# Substitutions in a minibinder against N(4)-acetylcytidine amidohydrolase

A loop phenylalanine, followed directly by a run of acidic residues, marked the binding site on the target, N(4)-acetylcytidine amidohydrolase from Enterobacteriaceae. All structures and changes in binding were computed, not measured.

Target sequence: MQPNDITFFQRFQNDILAGRKTITIRDASESHFKAGDVLRVGRFEDDGYFCTIEVTGTSTVTLDTLNEKHAQQENMSLDELKRVIAEIYPNQTQFYVIDFKCL

Starting 90-residue minibinder: MSEEELFQMAFQKARNLLGEEIAEKMRSIVREVVENFMKDYEKSPKKTGRFLYNLMRKRVKEKGLEKEIGEDKLDRLLLIMQNLFRQAAN

Folding the sequences together gives this model.
């Protein structure tokens, strides 16, 4: 079986399958994806495959350039998104937005 | 970095995220997670991360803390601790 290329927490699975979640924000360890890449997606909790996505675009952001579109996709206010990202990645200044669609 | 130093840092992150009352209930769980990290992380970081998250969820459930913490904050705590552990391994 092919390994998964990327994982999400299980609570996001239905949003991804429904097309409600179409971005993720990652650090440099996941900065190598390019538009057109076809990725196997697994649940973080058990690495169980649940869908395949196509990367539709990539971009970089900082805490200052995060915007309301990012916040809406993460279901939080922009101020809360900035706090959450700073809590998770306290010593990082650049983040990678991966746009995708479920195939 | 020593295990005790890492625990104190991880526990401070838990206090910041969850508040003092809930974090105190989580103290033994955070310590167990740090102890298991210290044993296994360099060998298999991704498998260790998944194991530690599932261990933390199991212990939270055993202590009846699921509703007090909430799934979102537990996921966030895991990610915060994984980043802390990754930096400590460097």
């Amino acid at each position: 079986m092919q390994p998964n290329d990327i994982t999400f927490f299980q609570r996001f699975q239905n949003d991804i399958l429904a097309g409600r979640k179409t971005i993720t924000i990652r650090d440099a360890s996941e900065s190598h994806f390019k538009a057109g890449d076809v990725l196997r997606v697994g649940r973080f909790e058990d690495d169980g495959y649940f869908c395949t996505i196509e990367v539709t675009g990539t971009s970089t952001v900082t805490l200052d350039t995060l915007n309301e579109k990012h916040a809406q996709q993460e279901n939080m206010s922009l101020d809360e998104l900035k706090r959450v990202i700073a809590e998770i990645y306290p010593n990082q200044t650049q983040f990678y937005v991966i746009d995708f669609k479920c195939l | 970095m020593s295990e005790e130093e890492l625990f104190q840092m991880a526990f401070q992150k838990a206090r910041n995220l969850l508040g003092e009352e809930i974090a105190e209930k989580m103290r033994s769980i955070v310590r167990e997670v740090v102890e298991n990290f210290m044993k296994d992380y360099e060998k298999s970081p991704k498998k260790t991360g998944r194991f530690l998250y599932n261990l933390m969820r199991k212990r939270v459930k055993e202590k009846g803390l699921e509703k007090e913490i909430g799934e979102d904050k537990l996921d966030r705590l895991l990610l915060i601790m994984q980043n802390l552990f990754r930096q400590a391994a460097n």

Binder helix 3 faced that phenylalanine, Phe44, and its neighbours Glu45, Asp46 and Asp47. Binder helix 5 lay across target Phe9, Arg11 and Ile88. Each step modified the incumbent, the best design up to that point.

## 1. L79Y

With L79Y, binding was predicted to be severely compromised. Binder Leu79, in helix 5, had rested against target Phe9 and Ile88, whereas the variant could not be placed reliably. A larger, hydroxyl-bearing ring may not have fitted this hydrophobic patch.

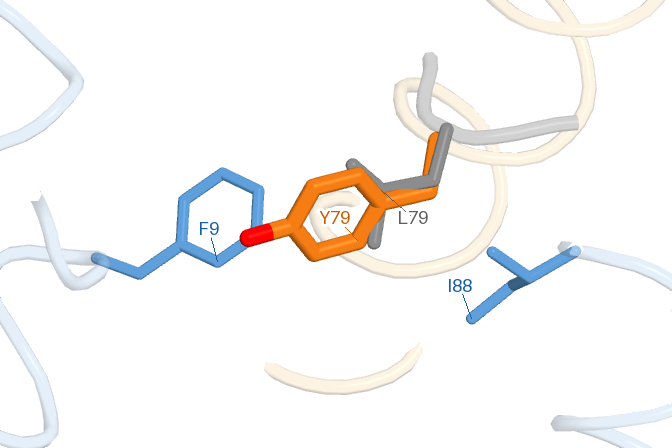
L79Y beside target Phe9 and Ile88, with the old side chain gray, the new one orange and target residues blue. Each close-up shows one of several predicted models, with close polar atoms joined by dashes; the text goes by what most predictions agree on, which may be fewer bonds.

## 2. R50W and E71W

Binding was modelled for R50W with E71W, which hurt it greatly. Binder Arg50 had hydrogen-bonded to the target's Phe44 backbone and formed a salt bridge with Asp47, while binder Glu71 had touched target Arg11. The variant gave no dependable arrangement. Bulky indoles plausibly suited these charged surroundings poorly, although neither was tested alone.

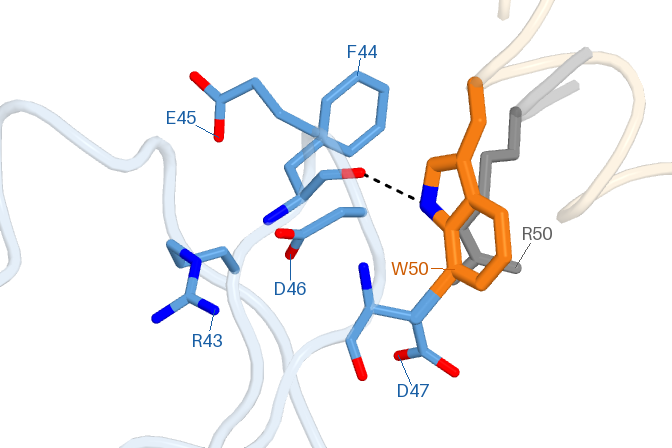
R50W with the target loop from Arg43 to Asp47.

## 3. G49A and D72E

With G49A and D72E, predicted affinity increased, and both were carried forward. Binder Ala49, like the glycine, only grazed target Phe44. Binder Glu72 stayed against target Arg11 but lacked the aspartate's salt bridge. These contacts did not explain the gain, though alanine may have steadied helix 3.

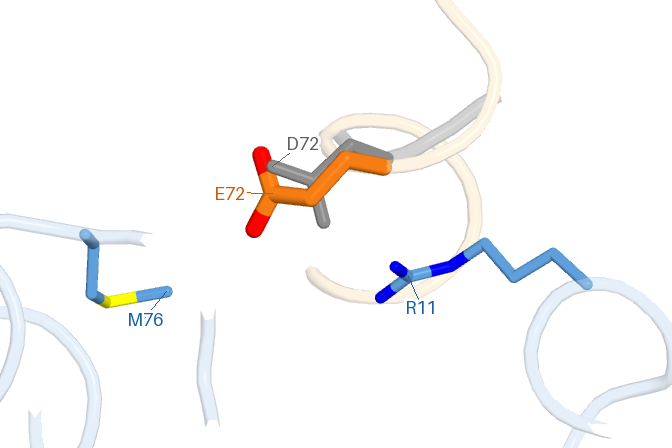
D72E with target Arg11 and Met76.

## 4. E71Q

E71Q was computed to be highly favorable for binding and joined the incumbent. The helix 5 glutamine made less contact with target Arg11 than the glutamate had, while binder Arg50 gained packing against target Phe44. Why removing this negative charge helped so much was not evident from the contacts.

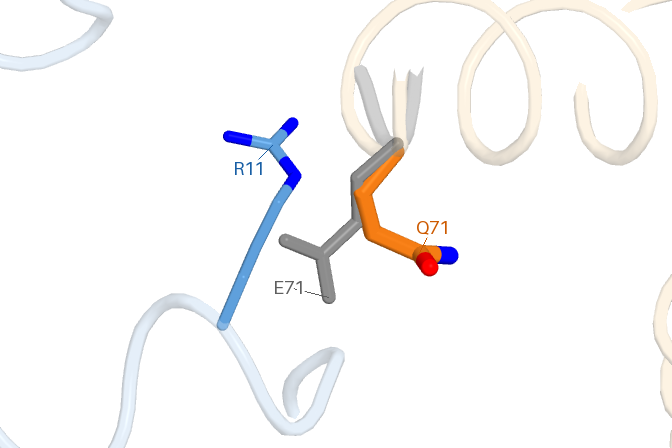
E71Q with target Arg11.

## 5. N54F

N54F was expected to compromise binding badly. Binder Asn54, in helix 3, had hydrogen-bonded to the backbone of target Glu45. Phenylalanine, whose side chain cannot make that bond, found no lasting contact, and binder Arg50 lost touch with target Asp46. The small amide probably helped hold the helix against the loop.

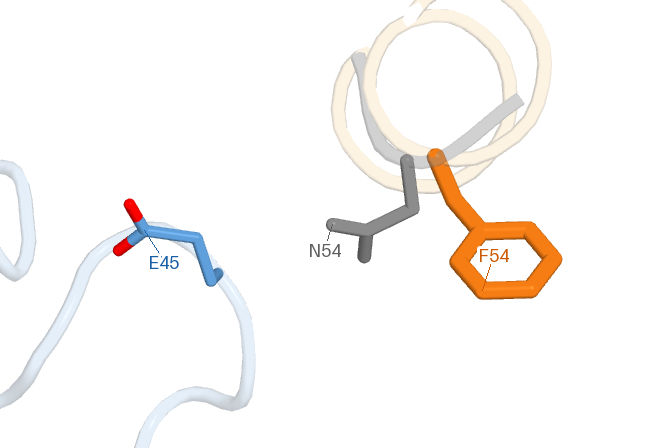
N54F with target Glu45.

## 6. N54D and D75S

Modelling of N54D with D75S showed that the pair hurt binding. Binder Asp54 lost the bond to target Glu45, perhaps because aspartate lacks the amide's hydrogen donor and brings negative charge to an acidic loop. Binder Ser75 still touched target Phe9 but traded the salt bridge with target Arg11 for a hydrogen bond. Either substitution could have been responsible.

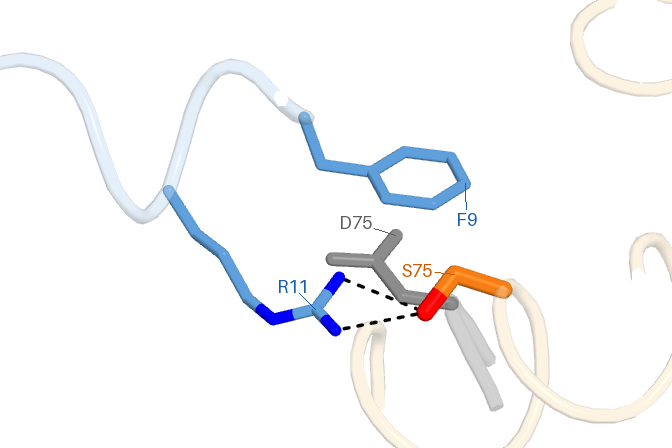
D75S with target Phe9 and Arg11.

## 7. R50K

After R50K, predicted affinity fell sharply. Binder Lys50 retained only packing against target Glu45, giving up contacts that included the Phe44 backbone bond and the Asp47 salt bridge. Positive charge alone appeared insufficient: arginine's flat guanidinium group can engage backbone and carboxylate together.

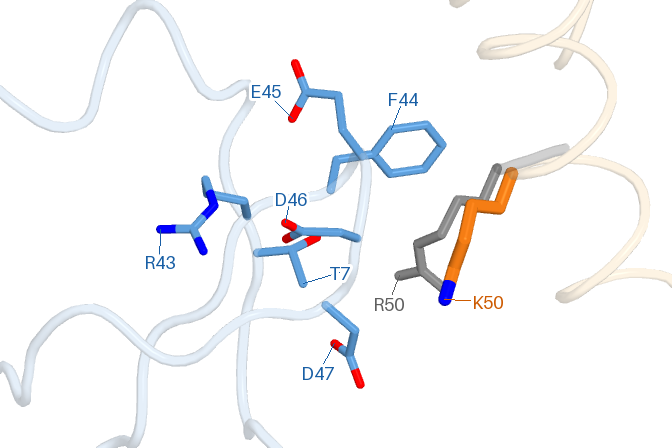
R50K with target Thr7 and Arg43 to Asp47.

## 8. L79Y and R86D

L79Y with R86D was strongly unfavorable for modelled binding. Binder Arg86, in helix 5, had paired with target Asp27, which an aspartate would tend to repel. No trustworthy complex emerged, but L79Y alone had already had that effect, so the cost of R86D remained unknown.

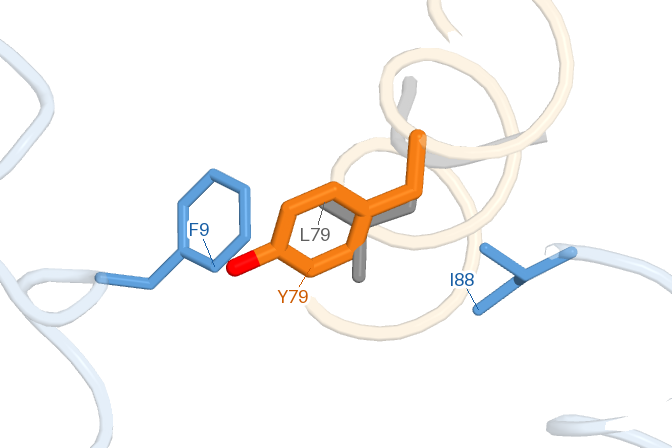
L79Y with target Phe9 and Ile88.

## 9. L17H and Y41R

With L17H and Y41R, binding was predicted to improve, and this design became the incumbent. In binder helix 1, Leu17 had scarcely reached target Glu87, whereas His17 lay against it and formed a hydrogen bond. Binder Ala49 also settled onto target Phe44. Position 41, in binder helix 2, had no persistent target contact before or after. The histidine bond was a plausible cause, but was not isolated.

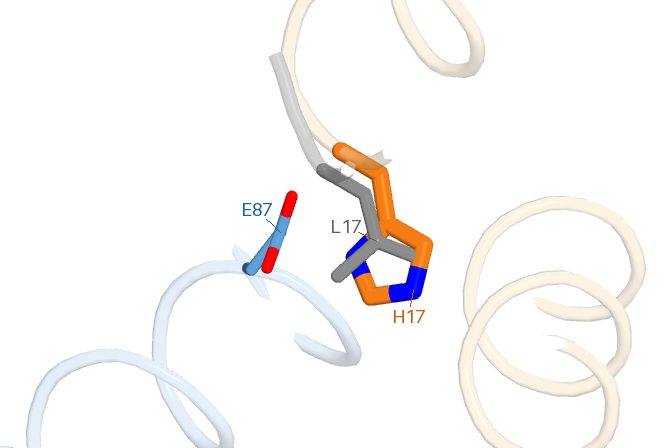
L17H with target Glu87.

## 10. K43R

Binding was computed for K43R, which neither helped nor hurt appreciably, and the incumbent stood. This binder loop position kept its charge, and neither side chain engaged the target consistently.

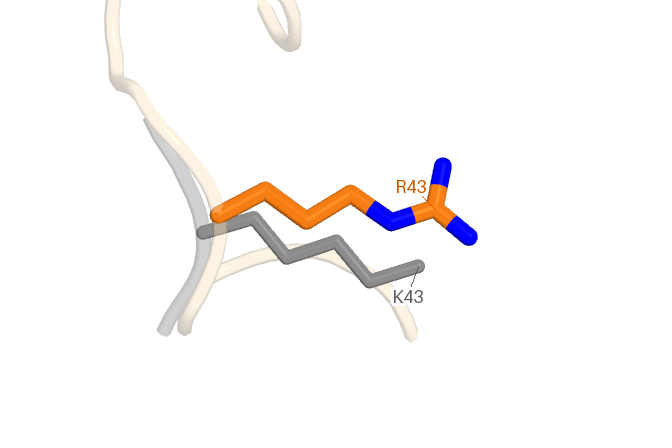
K43R, with no target residue near enough to draw.

## 11. A49G and L78I

Under A49G and L78I, predicted affinity stayed about level, and neither was kept. Binder Gly49 only brushed target Phe44, and binder Ile78 kept the leucine's contact with target Phe9 but not Phe44. Binder Arg50 also lost its Phe44 packing. A new contact between binder Arg57 and target Glu45 may have compensated.

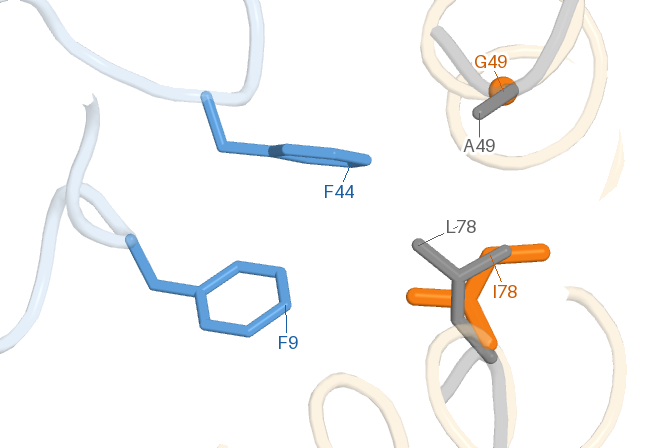
L78I and A49G with target Phe9 and Phe44.

## 12. Y53L and E72D

Y53L with E72D was unfavorable for predicted binding. Binder Leu53 reached target Phe9, Phe44 and Glu45, as the tyrosine had, and binder Asp72 still met target Arg11. However, binder His17, Arg50 and Leu78 lost packing against target Glu87, Phe44 and Phe9, respectively. Either smaller side chain might have shifted how the helices sat.

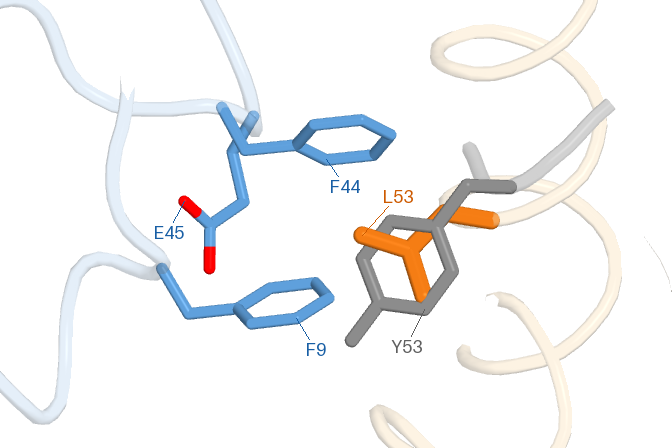
Y53L with target Phe9, Phe44 and Glu45.

## 13. A49K and D75F

A49K with D75F was expected to impair binding severely. Binder Ala49 had adjoined target Phe44, and binder Asp75 had contacted target Phe9 while pairing with Arg11. The variant's position on the target was uncertain. Phenylalanine could not have kept that salt bridge, but the lysine may also have contributed.

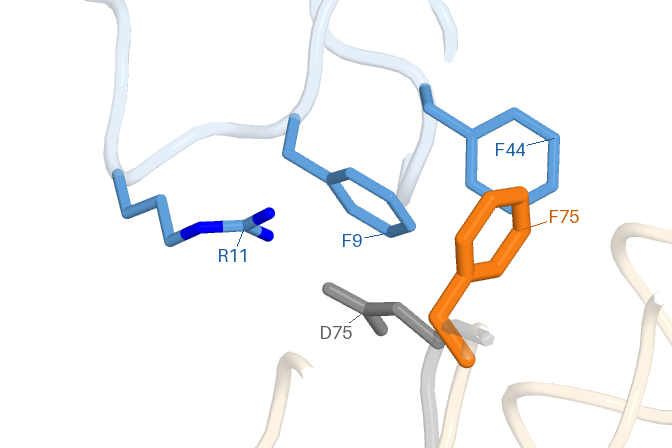
D75F with target Phe9, Arg11 and Phe44.

## 14. R50T and R76W

Binding was modelled for R50T with R76W, which hurt it heavily. Binder Thr50 merely skimmed target Phe44 and Glu45. In binder helix 5, Trp76 lay against target Met76, Val84 and Ile88 but forfeited the salt bridge to Glu80. Given step 7, losing Arg50 was a likely cause, and the added hydrophobic contact did not rescue the pair.

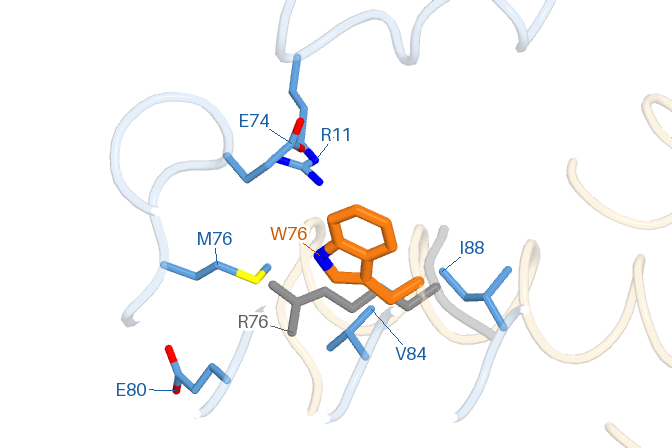
R76W with target residues including Met76, Glu80, Val84 and Ile88.

## 15. A49W and Q87S

With A49W and Q87S, computed affinity stayed roughly unchanged, and the incumbent remained. Binder Trp49 contacted target Phe44 while binder Arg50 stopped packing there, possibly an even trade. Binder Ser87 lost the glutamine's faint contact with target Pro90 and Asn91.

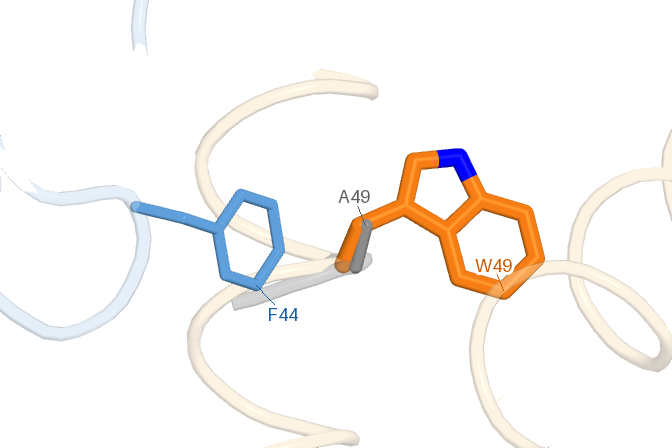
A49W with target Phe44.

## 16. Y53M and N83V

Y53M with N83V was predicted to be very unfavorable for binding. Binder Met53 held target Phe44 but lost Phe9 and Glu45. In binder helix 5, Val83 retained target Tyr89 but lost the asparagine's packing and backbone hydrogen bond at target Ile88. Both helices appeared less well anchored, though their shares of the loss were not separable.

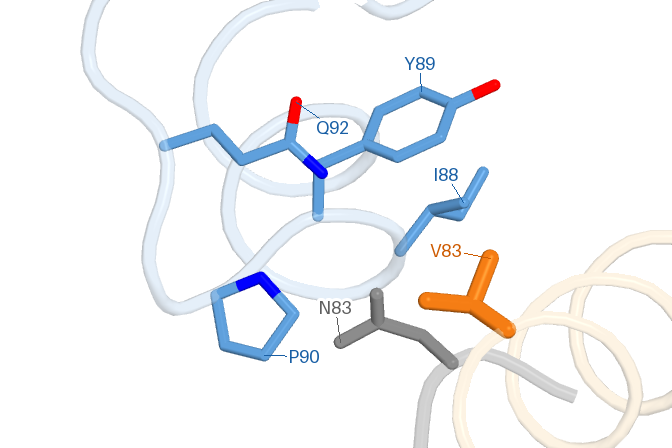
N83V with target Ile88, Tyr89, Pro90 and Gln92.

## The resulting design

The best design carried L17H, Y41R, G49A, E71Q and D72E. It was predicted to bind far better than the start, with a confidently modelled interface.

Final sequence: MSEEELFQMAFQKARNHLGEEIAEKMRSIVREVVENFMKDREKSPKKTARFLYNLMRKRVKEKGLEKEIGQEKLDRLLLIMQNLFRQAAN

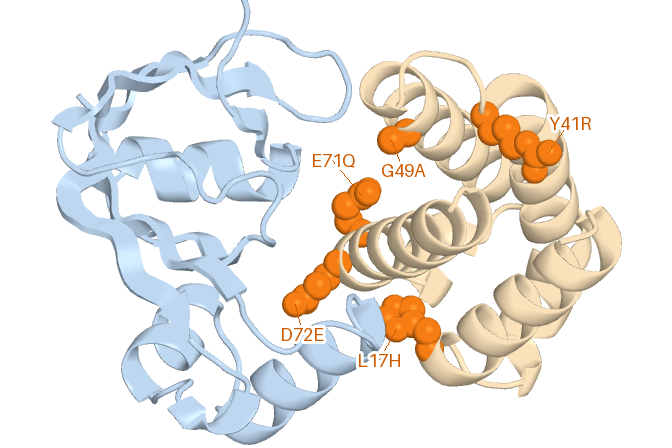
The final complex, with the target pale blue, the binder pale orange and substituted side chains as orange spheres.

## What the target wanted from a binder

At the target's acidic loop, the predictions favored hydrogen-bond donors: binder Arg50 for the Phe44 backbone and Asp47, and binder Asn54 for the Glu45 backbone. Against target Phe9 and Ile88, they favored leucine over tyrosine at binder position 79. Single substitutions supported each of these preferences.

Paired substitutions gave weaker support for the binder's aromatic Tyr53 across target Phe9 and Phe44, acidic Asp75 and Glu72 beside target Arg11, the Asn83 amide at the target's Ile88 backbone, and polar His17 at target Glu87. Charge matching was not a universal guide, since neutral glutamine was much preferred to glutamate at binder position 71, near target Arg11. Binder positions 43, 49, 78 and 87 appeared to tolerate some change.

The predictions argued against replacing binder Arg50, even with lysine, putting tyrosine at position 79, or removing the amide at position 54, and more tentatively against giving up the ring at 53, the acid at 75 or the amide at 83.